# Mutations in a minibinder against ribosomal silencing factor RsfS

This site on RsfS from Bacteroidia posed a problem of mixed chemistry. Aromatic and aliphatic side chains lay among acidic residues and exposed backbone, so a binder had to cover greasy surface without stranding polar groups away from water.

Target sequence: MKKTNTEFLLNQIVESIQDKKGKKVVVADLTSIEDTITNYFIICEGYSPNQVSSIANNVKEEVKENAGEAPLVVDGLRNAEWVAMDYADVIVHIFQPEARNFYNLETLWADAQLKSIPDID

Starting binder, a helical protein of 65 residues: ETEPERLMKQVDEGFEEVMKLVKPSMTKKQKVNKVYQYTKNTGSFQLYILLLQRVFQRLEEEARQ

The two are predicted to dock like this:
Amino acid sequence: MKKTNTEFLLNQIVESIQDKKGKKVVVADLTSIEDTITNYFIICEGYSPNQVSSIANNVKEEVKENAGEAPLVVDGLRNAEWVAMDYADVIVHIFQPEARNFYNLETLWADAQLKSIPDID
Amino acid sequence: ETEPERLMKQVDEGFEEVMKLVKPSMTKKQKVNKVYQYTKNTGSFQLYILLLQRVFQRLEEEARQ
């Protein structure tokens, strides 16, 4: 039985996103910003509502199976333009491209350390 | 109206209300709690995220003056 830590959780989420062909994955490290709601954002995109939903469901299923974690909150599944999943230390954001550009979360947190994860084919 | 437009209207309204409650003497944790309390009864997790960003961006701006 493994204890979940944040690094393991981050890796499981990224793998679950890419398994369903989520693209343009960015990990934002917020730990240097005192007034944030979490330690990390993971931001990615799917090209359609169905793909956004598929990514979100896979994250939920794989993270539960592999890390023993369920999200505290999942919001946005009905329209699947932006799905937010709260894992306490990590918040996952899954956007359609237009919504990602509109909300622009990663530039609003300009002091965050941003790491782009290379897409897989 | 689109869902992003609806959500940003909620952020504008929430920002006005929360800024009435936030005081310079509060700790940062207390200010975060005001945003949380506002959104738990009136909105969604998305609203909480956006509103928190708006509030603390305004507070950072004011501190720089």

All structures and effects on binding came from computation, and none was measured. Each variant was compared with its parent, the best design up to that point.

## L52R

Leu52, on binder helix 3, rested against the target's loop residue Ile37. Replacing it with arginine was predicted to be harmful, and leucine stayed. The variant could not be placed reliably, but a long, charged side chain may have suited this hydrophobic contact poorly.

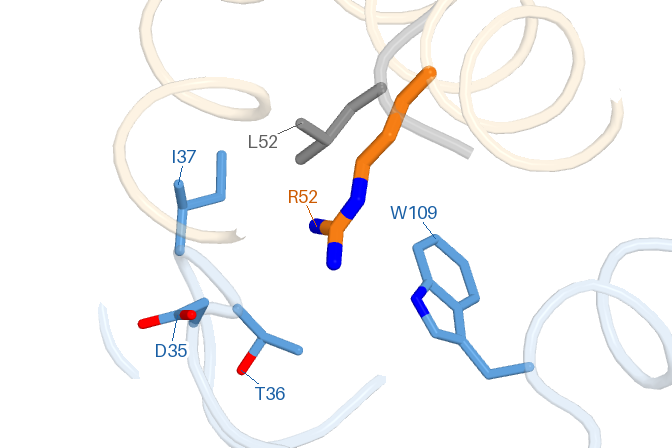
L52R near target Asp35, Thr36, Ile37 and Trp109, with the old side chain gray, the new one orange and target residues blue. Each close-up shows one of several predicted models, with close polar atoms joined by dashes; the text follows the consensus of the predictions, so the two can differ.

## E3L

Glu3, on binder helix 1, only grazed target Asn79 and Glu81. Leucine made no predicted difference and was not kept. It remained just as peripheral, which suggested that this position contributed little.

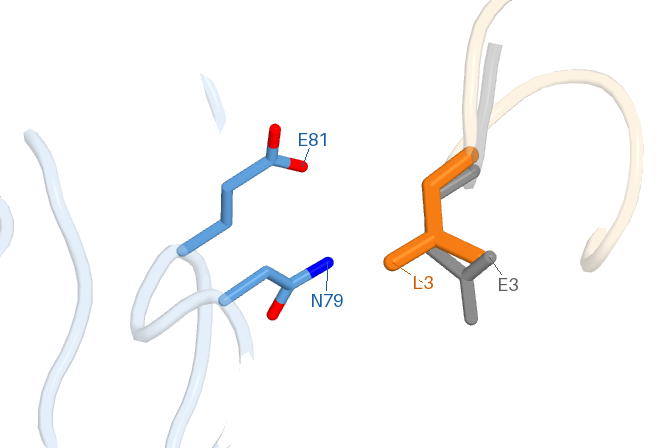
E3L beside target Asn79 and Glu81.

## Q46H

On binder helix 3, Gln46 lay against target Asp75 and Trp82, with hydrogen bonds involving backbone at both. Histidine was predicted to be harmless, and the parent stood. It held the Trp82 contacts but lost those to Asp75, which appeared dispensable here.

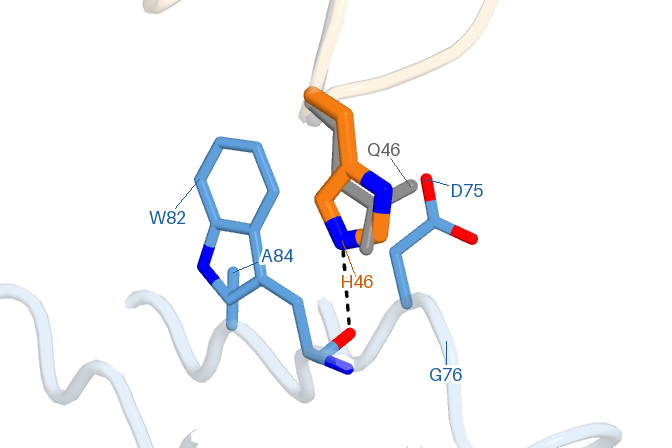
Q46H with target Asp75, Gly76, Trp82 and Ala84.

## L7W

Leu7 of binder helix 1 touched Tyr103 on a target helix. The calculation disfavored tryptophan, and the mutation was dropped. No dependable model of the complex emerged, so crowding by the large indole was only a possible cause.

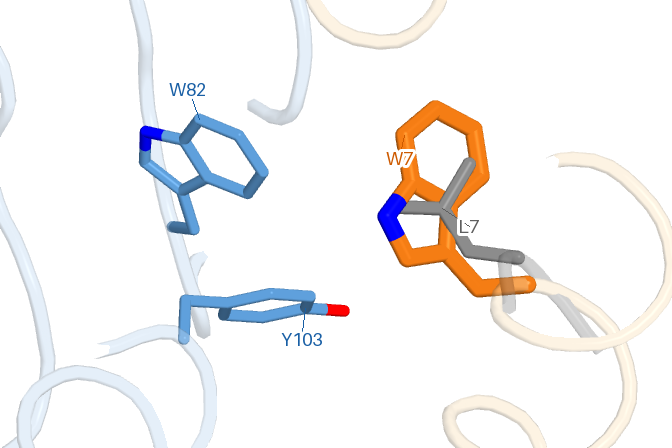
L7W laid onto the parent's pose, near target Trp82 and Tyr103.

## M8V

The neighboring binder residue, Met8, leaned on target Phe102. With valine there, the design was predicted to bind worse, so methionine remained. The new contacts were uncertain, though a short, branched side chain might have lacked the reach or weakened the helix.

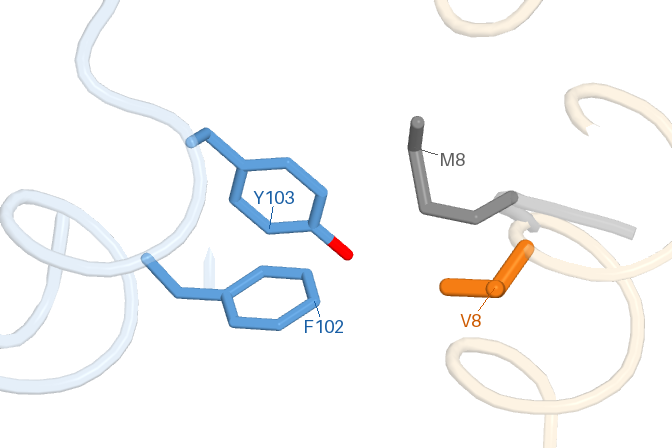
M8V beside target Phe102 and Tyr103.

## E60K

Glu60, on binder helix 3, sat near the similarly charged target Asp111. Reversing its charge with lysine was predicted to be neutral and was not adopted. Lys60 formed a salt bridge with Asp111, but such pairs often add little where water competes for them.

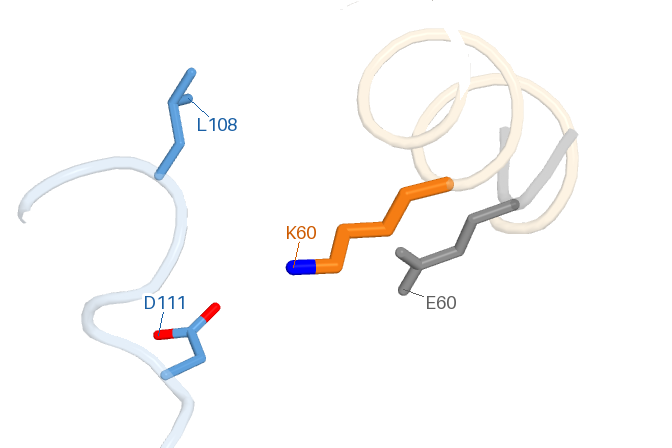
E60K with target Leu108 and Asp111.

## Q57E

Gln57 of binder helix 3 hydrogen-bonded to the backbone of target Leu108. Glutamate brought neither a predicted gain nor a loss, leaving the parent in place. The bond disappeared and only a glancing contact survived, implying that the bond had been worth little.

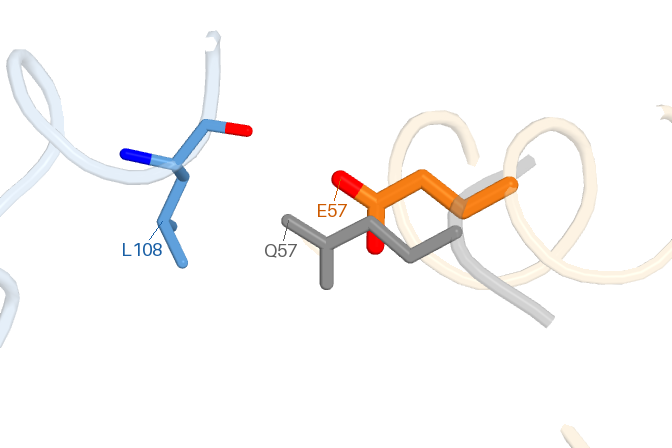
Q57E beside target Leu108.

## Q53V

One turn earlier, binder Gln53 met the target's loop residues Leu108 and Trp109. The calculation was indifferent to valine, which was set aside. Valine touched the same pair, and binder Met8 gained contact with target Tyr103, without evident benefit.

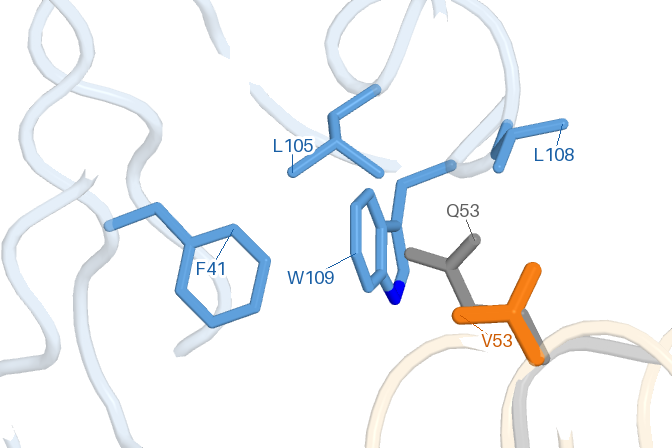
Q53V among target Phe41, Leu105, Leu108 and Trp109.

## Q46M

Methionine replaced binder Gln46, the hydrogen-bonding partner of target Asp75 and Trp82. The variant was predicted to bind about as well as the parent and was not retained. The hydrogen bonds were lost, while packing extended to target Val83 and Ala84, perhaps an even trade.

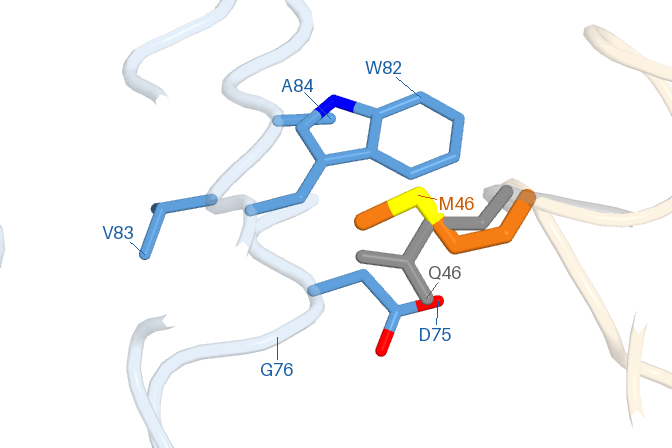
Q46M with target Asp75, Trp82, Val83 and Ala84.

## Q53A

Binder Gln53, against target Leu108 and Trp109, was trimmed to alanine. This was a predicted gain, and the variant became the parent. Ala53 kept both contacts, binder Ile49 now reached target Ile37 and Trp109, and binder Gln46 gained a hydrogen bond to the target's Asp75 backbone. Alanine, smaller and more helix-friendly than valine, may have let the helix settle closer.

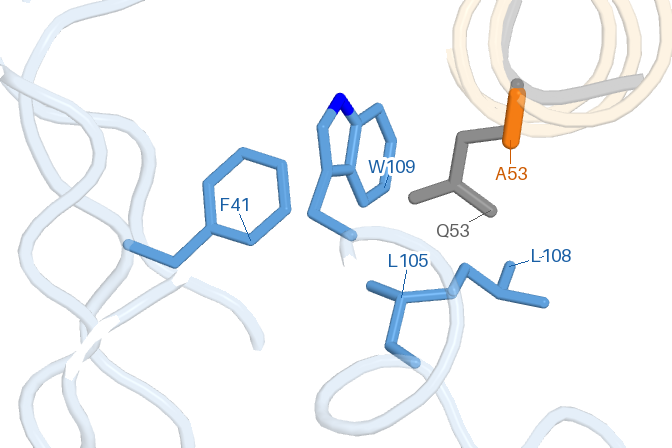
Q53A among target Phe41, Leu105, Leu108 and Trp109.

## L52H

Binder Leu52, still resting on target Ile37, was changed to histidine. The calculation favored the mutation, and it was carried forward. His52 touched target Thr36 as well as Ile37. Binder Ile49 exchanged target Trp109 for His93, and binder Phe56 reached target Ile33. A compact, largely neutral ring probably fitted this partly polar loop better than leucine or arginine.

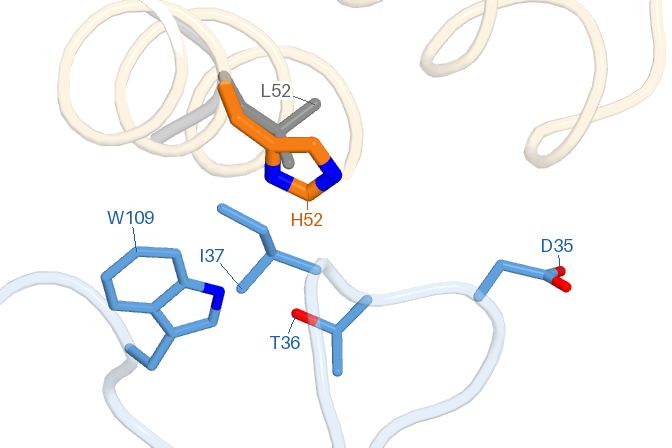
L52H near target Asp35, Thr36, Ile37 and Trp109.

## V32L

Val32, on binder helix 2, scarcely reached target Asp35. Leucine was predicted to be helpful and joined the parent. It made fuller contact with Asp35, plausibly because its extra length closed a gap. Leucine's greater preference for helices may also have contributed.

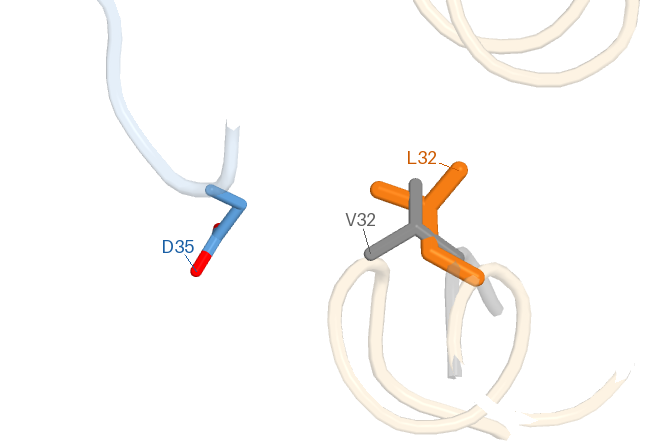
V32L beside target Asp35.

## Y48M

Tyr48 of binder helix 3 covered part of target Ile37. Methionine left predicted binding essentially unchanged, so tyrosine stayed. The contact persisted, suggesting that it did not require an aromatic ring.

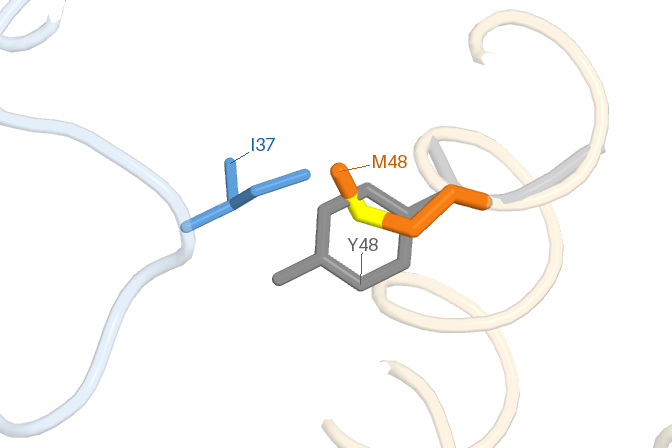
Y48M beside target Ile37.

## F56H

In this parent, Phe56 on binder helix 3 lay against target Ile33, Thr36 and Trp109. The histidine variant was predicted to bind better and took over as parent. His56 kept the Thr36 contact and hydrogen-bonded to the target's Glu34 backbone and to Trp109. Its ring nitrogens apparently satisfied polar groups that a phenyl ring could only cover.

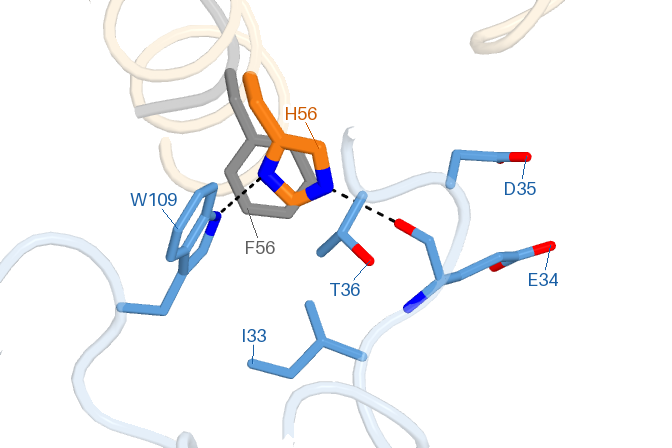
F56H with target Ile33, Glu34, Thr36 and Trp109.

## F45Y

Phe45, on binder helix 3, sat on the target's strands among Val73, Asp75, Ala84, Asp86 and Ile91, with a backbone hydrogen bond to Asp75. Tyrosine was predicted to be harmless but was not taken up. It preserved those contacts and added a hydrogen bond to Asp86, which may merely have repaid the cost of displacing water.

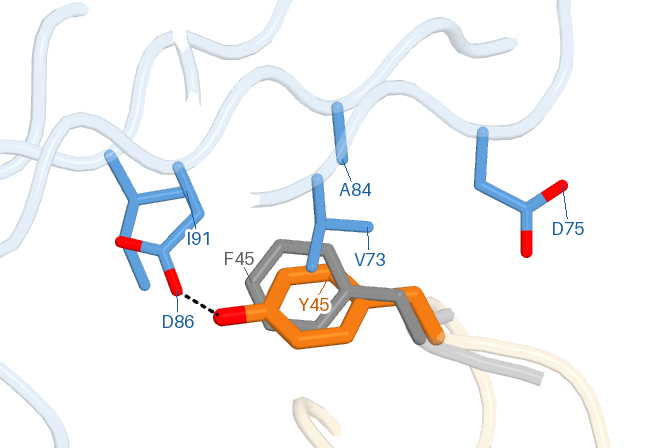
F45Y among target Val73, Asp75, Ala84, Asp86 and Ile91.

## L7I

Binder Leu7 by now touched both Trp82 and Tyr103 of the target. Isoleucine had no clear predicted effect, and leucine was retained. Ile7 only brushed Tyr103, so the position seemed to tolerate looser packing more readily than tryptophan's bulk.

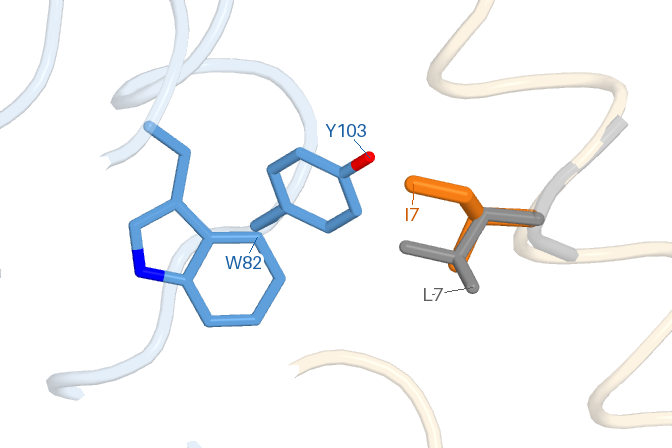
L7I near target Trp82 and Tyr103.

## I49S

Ile49, on binder helix 3, nestled among target Ile37, Trp82 and His93. Serine produced a large predicted loss and was rejected. Only the Trp82 contact survived, and binder His56 traded its hydrogen bonds for one to target Asp111. The small polar side chain probably left a hydrophobic hollow unfilled.

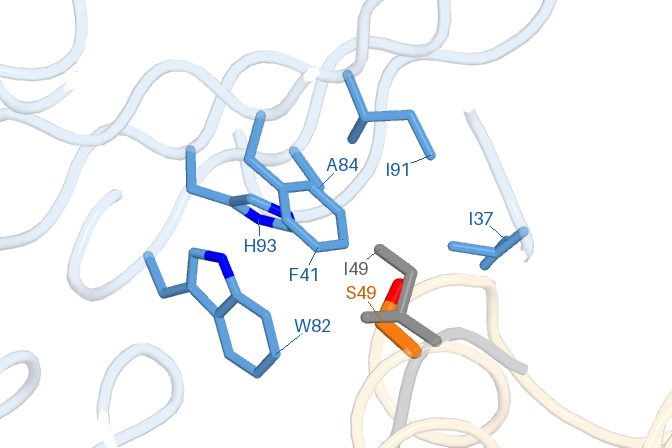
I49S among target Ile37, Phe41, Trp82, Ile91 and His93.

## I49R

Arginine was next placed at binder Ile49, between the same target residues, Ile37, Trp82 and His93. The calculation strongly disfavored it, and isoleucine stayed. No trustworthy binding geometry was found, but forcing a long, charged group into a mostly nonpolar space was a likely cause.

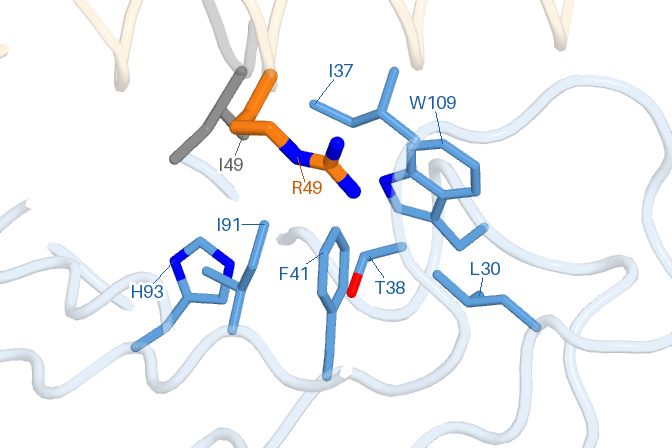
I49R among target Ile37, Phe41, Ile91, His93 and Trp109.

## F45L

Binder Phe45, on the target's strand patch around Val73 and Ile91, was reduced to leucine. The mutation was predicted to be neutral, and the parent was unchanged. Leu45 lost only the Ile91 contact, which binder Ile49 picked up, possibly in compensation.

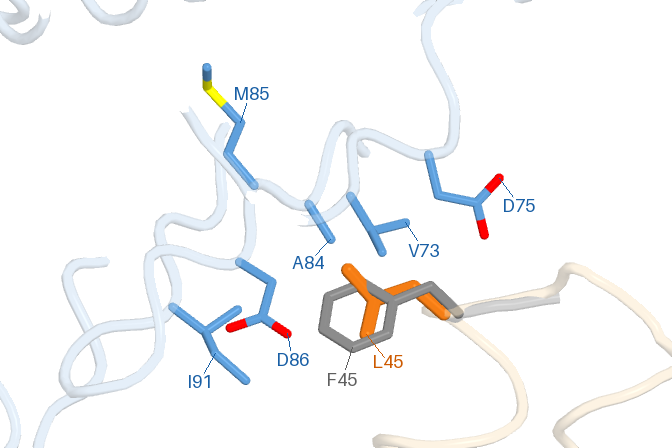
F45L among target Val73, Asp75, Ala84, Asp86 and Ile91.

## Q53A, L52H, V32L and F56H together

The best design carried these four mutations and was predicted to bind far better than the start, with a confidently modelled interface.

Final sequence: ETEPERLMKQVDEGFEEVMKLVKPSMTKKQKLNKVYQYTKNTGSFQLYILLHARVHQRLEEEARQ

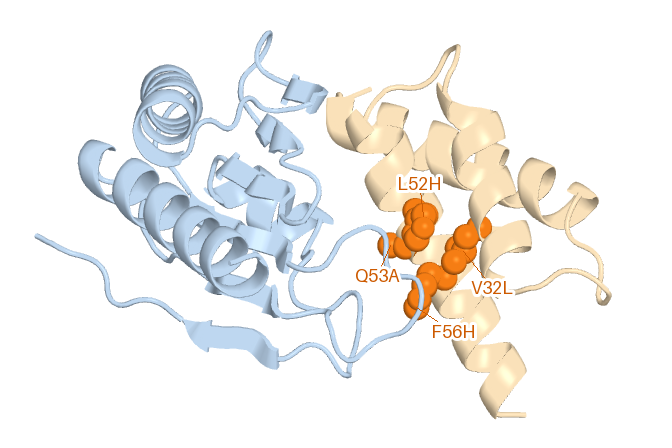
The final complex, with the target pale blue, the binder pale orange and side chains that differ from the start as orange spheres.

## What the predictions favored for RsfS

Binder helix 3 carried most of the modelled interface, and Ile49 was its most sensitive tested position. The predictions favored a hydrophobic side chain there, against target Ile37, Trp82 and His93, and a very small one at binder position 53, facing target Leu108 and Trp109. Along the target loop from Glu34 to Ile37, they favored histidines at binder positions 52 and 56 and leucine at 32.

Elsewhere on the binder, position 45 accepted aromatic residues or leucine, 48 accepted tyrosine or methionine, and 46 took polar or nonpolar replacements. Facing target Phe102 and Tyr103, the calculation preferred methionine to valine at binder position 8 and a medium aliphatic residue at 7.

The predictions argued against serine or arginine at binder position 49 above all, and also against arginine at 52, tryptophan at 7 and valine at 8. Charge changes at positions 3, 57 and 60 offered no computed advantage. Close packing in the center and compact polar rings beside the target's loop were the favored combination.